Target, the pyrroloquinoline quinone biosynthesis peptide chaperone PqqD from Rhodobacterales: MGAARRHPARLRERRARPRRLGPRRRAAGRGGVTGPEDGSRPYLPRGVRLRWCAVRGAWFLLAPERAVKLDAVGSAILSALDGERDFAGVVAKLSADFGAPPEQVATDARKFLADLMARRMVEAA

Starting design, a 64-residue minibinder: QEDRKLTDEDYLRLVREFNRRVGGSERVRRTFLELAKMLKSDGVSFEEFLEFHDDMLEVYEESQ

Folding the sequences together gives this model.
Amino acid sequence: MGAARRHPARLRERRARPRRLGPRRRAAGRGGVTGPEDGSRPYLPRGVRLRWCAVRGAWFLLAPERAVKLDAVGSAILSALDGERDFAGVVAKLSADFGAPPEQVATDARKFLADLMARRMVEAA
Amino acid sequence: QEDRKLTDEDYLRLVREFNRRVGGSERVRRTFLELAKMLKSDGVSFEEFLEFHDDMLEVYEESQ
Repeated sequence: MGAARRHPARLRERRARPRRLGPRRRAAGRGGVTGPEDGSRPYLPRGVRLRWCAVRGAWFLLAPERAVKLDAVGSAILSALDGERDFAGVVAKLSADFGAPPEQVATDARKFLADLMARRMVEAA
Repeated sequence: QEDRKLTDEDYLRLVREFNRRVGGSERVRRTFLELAKMLKSDGVSFEEFLEFHDDMLEVYEESQ
């Protein structure tokens, strides 16, 4: 299912329950975000949603304290997050949709999602 | 037919409403205002601006 044809405010991004924040670890833990593992399930947390901006012809990822303009690849990755599919499933879907090698898709999607996880705009369960 | 025009009066009313509902979060208000100014400058319709306004409120309320 590509971009929804609802009015822009109704693009559905079903989320797991809100998490106030990512891990609260003192400096002993991981220093950065490495992206989702294959078996983890990336999702948009409560308070984060996709919005289509018709005037600019672009998707935005909205959160209370920031917004990110998405390109076609970024919007496709985030649209594949249905709250049920694990990262391996996201890669398989994107690979099929774009006719691209799964290894390349995994590399690109992991980097993209890692950045958003560092900004607390994506979570993984 | 055509979406109604976003007048300056409607714009300011919706901005004030967002600020009233959000309360004390300076960063949330700043983010909203930056996007709102962008959309107004882009000439979006009232309906499009209202949808954006409601999306930002829902995003904020869900994050609480």

The site is a set of target strands and loops, where the arginines R46, R49, R51 and R56 accompany the nonpolar V55, F60, L62, P64 and A67. The binder meets it with its second and third helices. Effects on binding are judged from computed models of the complex and ratings of their interfaces, so neither structures nor outcomes are measured. Each round mutates the incumbent, the best design so far, and is compared with it.

## Round 1

Binder L35, in helix 2, rests against target A67. What does L to I at position 35 do?

The variant scores below the incumbent and is dropped. I35 still touches A67, so contacts do not explain the loss; isoleucine's branching near the backbone may suit the helix less well.

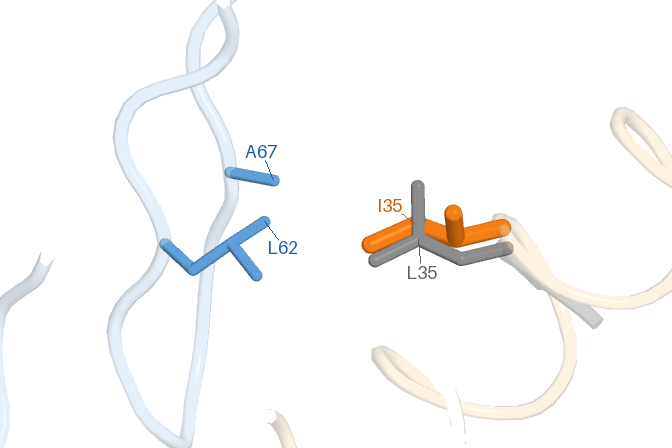
L to I at position 35, with the old side chain gray, the new one orange, and target L62 and A67 blue. The close-ups each come from a single predicted structure, whose polar contacts are dashed; only those that persist from model to model count as bonds in the text.

## Round 2

Binder Y60, in helix 3, only grazes target P64. How does Y to A at position 60 fare?

It underperforms badly in silico, and no reliable complex is predicted. The large ring probably matters more than its light contact suggests, perhaps by supporting the binder's own packing.

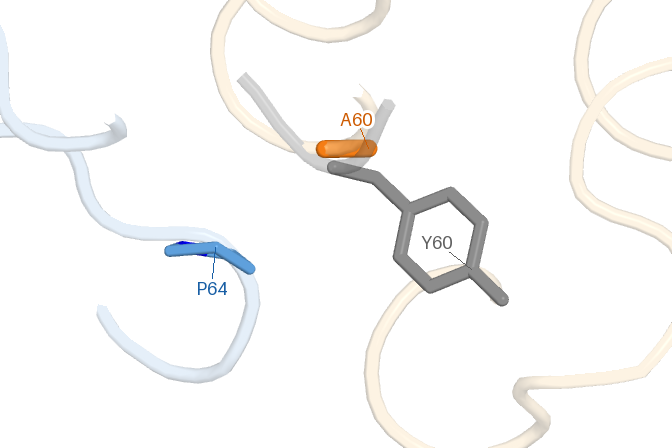
Y to A at position 60, beside target P64.

## Round 3

Binder S63 lies against target P64, which binder Y60 skims. What follows from Y to H at position 60 with S to T at position 63?

The pair scores below the incumbent. Both new residues keep the old contacts, but binder V59 loses target A63. The smaller ring or threonine's extra methyl could shift the fit.

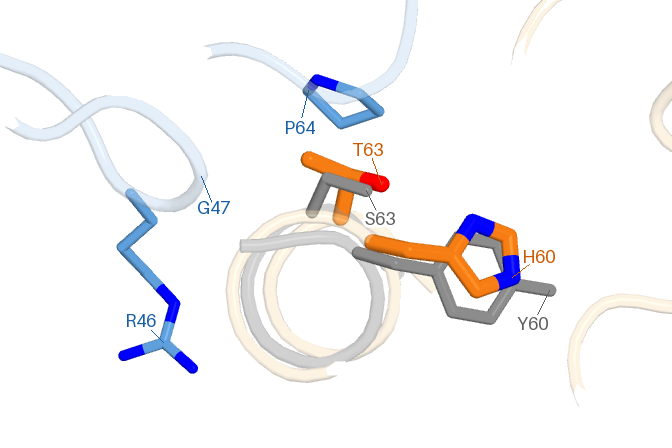
S to T at position 63 and Y to H at position 60, near target R46, G47 and P64.

## Round 4

Binder E51, in helix 3, brushes target P8 and R51. What is the effect of E to I at position 51?

It scores about level with the incumbent, which stays. I51 leans on target R51, and binder F52 gains target C53 and L62. Meanwhile binder L35 loses target A67, and binder E48 and D55 each give up an interaction with R51. Gains and losses plausibly cancel.

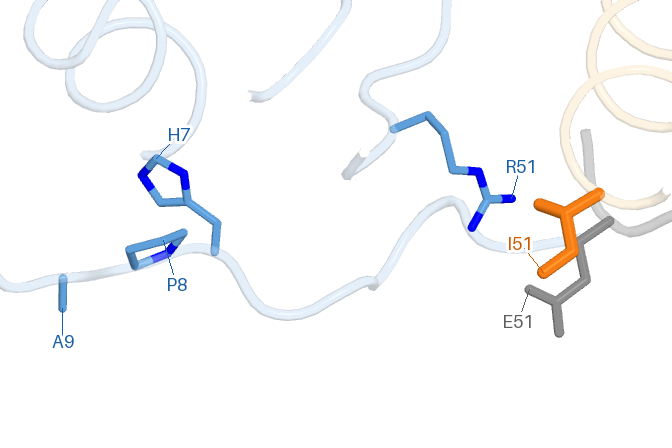
E to I at position 51, with target H7, P8, A9 and R51.

## Round 5

Binder R27, in helix 2, touches target E65, and binder F52, in helix 3, touches target R51. What comes of R to Q at position 27 with F to D at position 52?

The variant falls far below the incumbent and cannot be placed reliably on the target. Replacing an aromatic ring with a charge may disrupt packing, though losing the arginine near acidic E65 could also contribute.

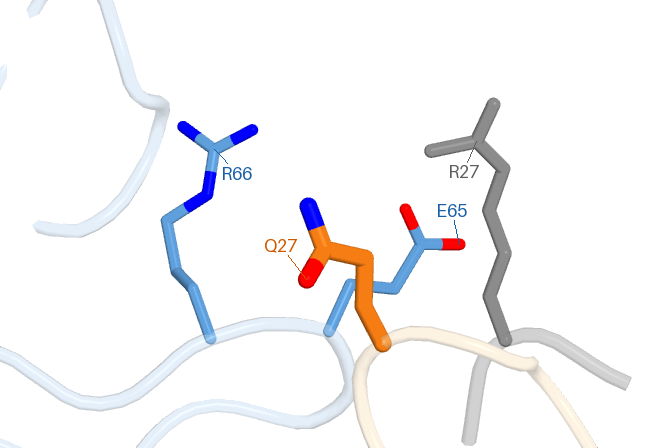
R to Q at position 27, near target E65 and R66.

## Round 6

Binder E58, in helix 3, forms a salt bridge with target R49. How does E to T at position 58 compare?

The two designs roughly tie in silico, and the incumbent remains. T58 still touches R49, but the bridges from binder positions 58 and 62 both go. Binder D55 keeps its own, which may suffice.

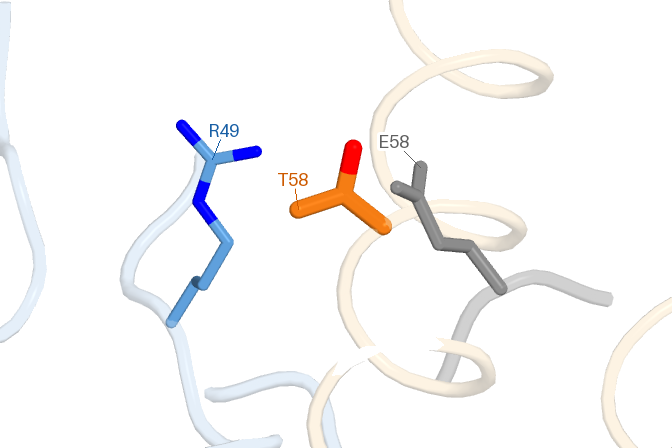
E to T at position 58, beside target R49.

## Round 7

Binder V15, in helix 1, has no lasting target contact, and binder Y60 just reaches target P64. What happens with V to I at position 15 and Y to W at position 60?

The pair outperforms the incumbent in silico, and both mutations carry forward. W60 now sits firmly against P64. Broad aromatic rings stack well on proline, which fits the poorer results with alanine and histidine, but I15 might also help within the binder.

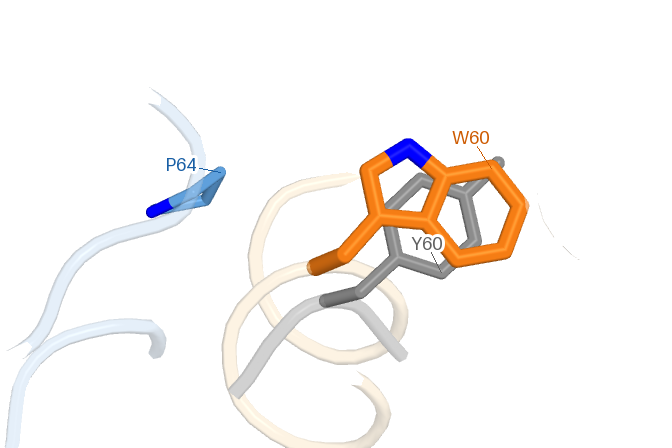
Y to W at position 60, beside target P64.

## Round 8

Binder E2, in the N-terminal loop, makes no persistent contact with the target. What does E to K at position 2 do?

It scores below the incumbent. K2 makes none either, so contacts offer no explanation. Added positive charge may be unwelcome for an arginine-rich target.

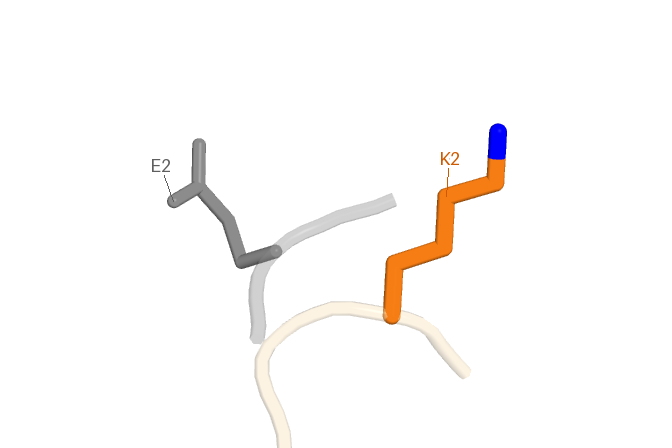
E to K at position 2, with the old binder laid onto the new pose and no target residue near enough to draw.

## Round 9

In helix 3, binder E48 hydrogen-bonds to the backbone of target A54, while binder V59 nestles among target G47, V48, R49, A63 and P64. How do E to A at position 48 and V to I at position 59 fare?

Together they underperform in silico. A48 lets go of the target, I59 trades target V48 for L62, and binder F52 loses target R51. The missing hydrogen bond or crowding at position 59 could be responsible.

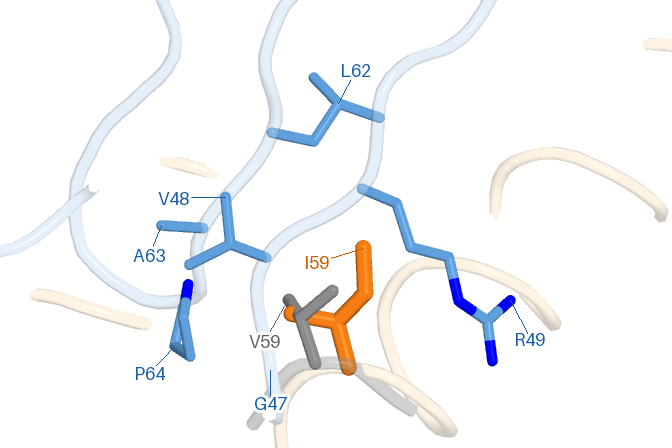
V to I at position 59, among target G47, V48, R49, L62, A63 and P64.

## Round 10

In the incumbent, binder E51 forms a salt bridge with target R51, and binder S63 lightly touches target G47 and P64. What results from E to Y at position 51 with S to F at position 63?

This design scores far lower, and its placement is uncertain. Since position 51 tolerates isoleucine in round 4, bulk at position 63 is the likelier culprit, though neither mutation is tested alone.

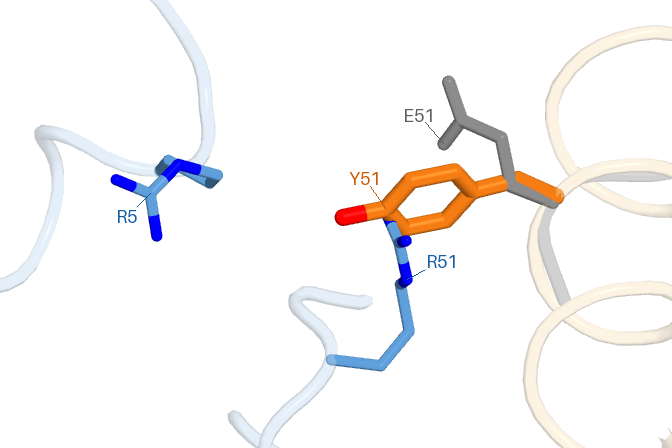
E to Y at position 51, laid onto the earlier design's pose near target R5 and R51.

## Round 11

Binder L35 now grazes target L62 and A67, and binder E58 pairs with target R49. What about L to F at position 35 with E to R at position 58?

The variant underperforms in silico by a wide margin. F35 presses against target F60, L62 and A67, but binder M38 loses F60. R58 puts a positive charge beside R49, whose bridge to binder E62 also breaks. Neutral threonine is tolerated at position 58, so repulsion is a plausible cause, without clearing F35.

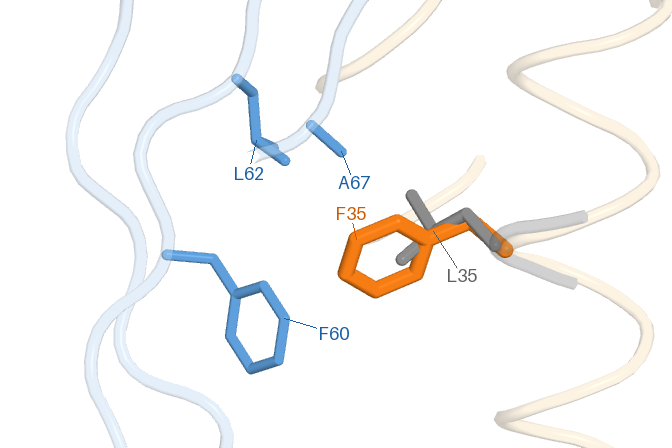
L to F at position 35, with target F60, L62 and A67.

## Round 12

Binder V59 sits between target G47 to R49 and target A63 and P64, while binder S63 skims G47 and P64. What do V to Y at position 59 and S to I at position 63 bring?

They score far below the incumbent, with no dependable model of the complex. Both add bulk where there is probably little room.

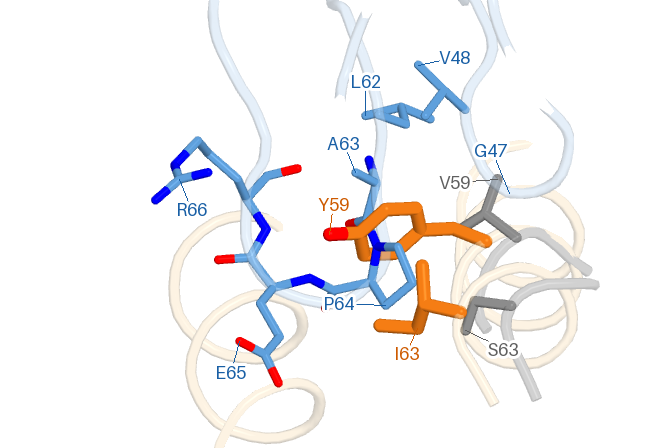
V to Y at position 59 and S to I at position 63, laid onto the earlier design's pose near target G47, V48 and L62 to R66.

## Round 13

In helix 3, binder D55 forms salt bridges with target R49 and R51 and touches target L62. Binder E62 meets target R46, pairs with R49 and hydrogen-bonds to the target's G47 backbone. How do D to E at position 55 and E to Y at position 62 compare?

In silico they underperform heavily. E55 keeps both bridges but leaves L62, and Y62 retains only R46. Losing the polar bonds of E62 seems the likelier cause, although the longer E55 may share the blame.

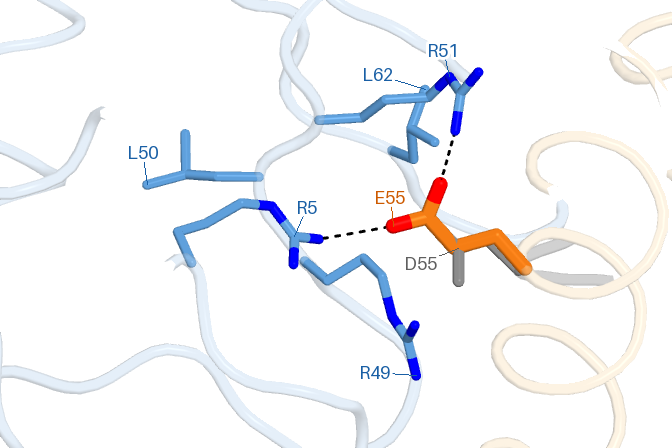
D to E at position 55, with target R49, R51 and L62.

## Round 14

Binder T31, in helix 2, lies against target E65 and R66 and hydrogen-bonds to the E65 backbone. Binder E48 bonds to the backbone of target A54. What follows from T to N at position 31 with E to A at position 48?

The variant scores about the same, so the incumbent stands. N31 bonds instead to the backbone of target A63 and P64, A48 only brushes target R51, and binder F52 loses R51. This hints that I59 causes the loss in round 9, unless N31 offsets a cost of A48.

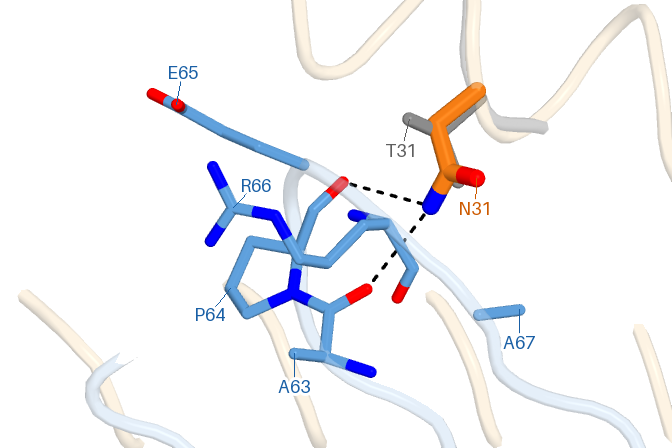
T to N at position 31, with the old binder laid onto the new pose beside target A63 to A67.

## Round 15

In helix 2, binder V28 rests on target P64, and binder T31 holds the backbone of target E65. What happens with V to L at position 28 and T to Q at position 31?

The pair scores far below the incumbent and yields no trustworthy arrangement of the complex. Either longer side chain may crowd this target loop.

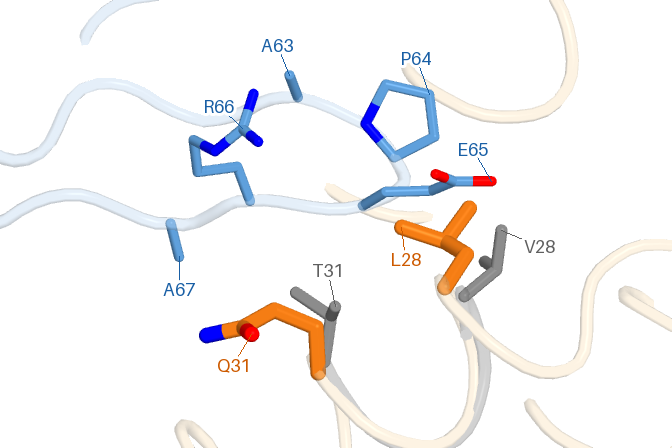
T to Q at position 31 and V to L at position 28, laid onto the earlier design's pose near target A63 to A67.

## Round 16

Binder D3, in the N-terminal loop, has no stable contact with the target. What does D to L at position 3 do?

It scores above the incumbent and replaces it. L3 also stays off the target, while binder L35 gains target F60 and binder D42 loses target V55. The effect seems indirect, and the contacts do not clearly explain it.

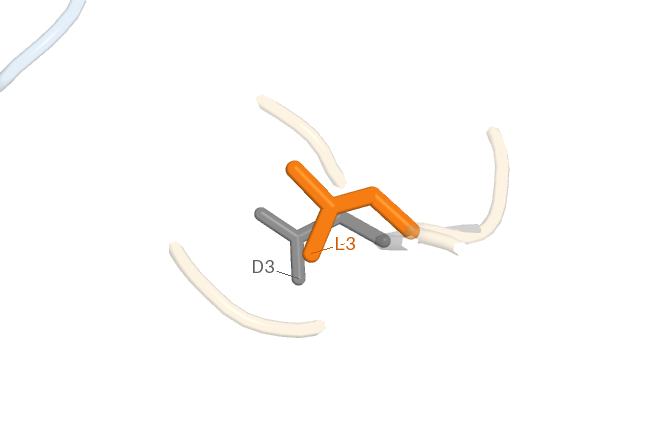
D to L at position 3, with no target residue near enough to draw.

## What the target wants

The best design carries L3, I15 and W60 and scores far above the start: QELRKLTDEDYLRLIREFNRRVGGSERVRRTFLELAKMLKSDGVSFEEFLEFHDDMLEVWEESQ

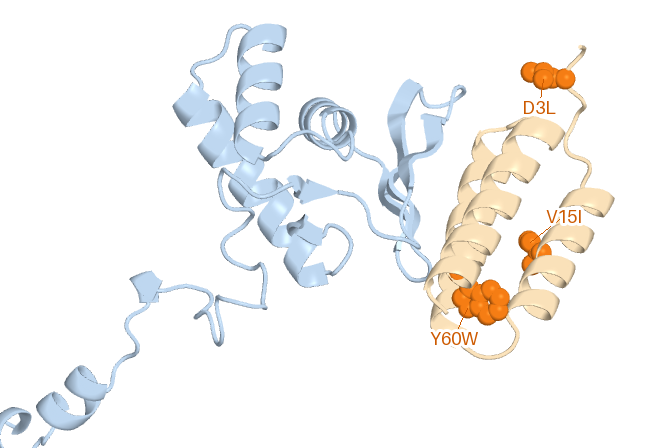
The final complex, with the target pale blue, the binder pale orange and side chains that differ from the start as orange spheres.

The predictions favor acidic binder residues facing the target's arginines: D55, E58 and E62 at R49, E51 and D55 at R51, and D42 at R56. The acids at positions 51 and 58 each appear dispensable in the starting design. Binder R27 pairs with target E65, while binder T31 and E62 hydrogen-bond to the target's backbone.

They also favor nonpolar packing, with binder L35, M38, F52 and M56 covering target F60 and L62. Around target P64, the preferred binder residues are a large aromatic at position 60 and compact side chains at 28, 31, 59 and 63.

For predicted binding, avoid added positive charge at binder positions 2 and 58, a charge at 52, isoleucine at 35, a small residue at 60, loss of the acid at 62, and extra bulk at the compact positions. Several of these cautions rest on paired mutations and remain tentative.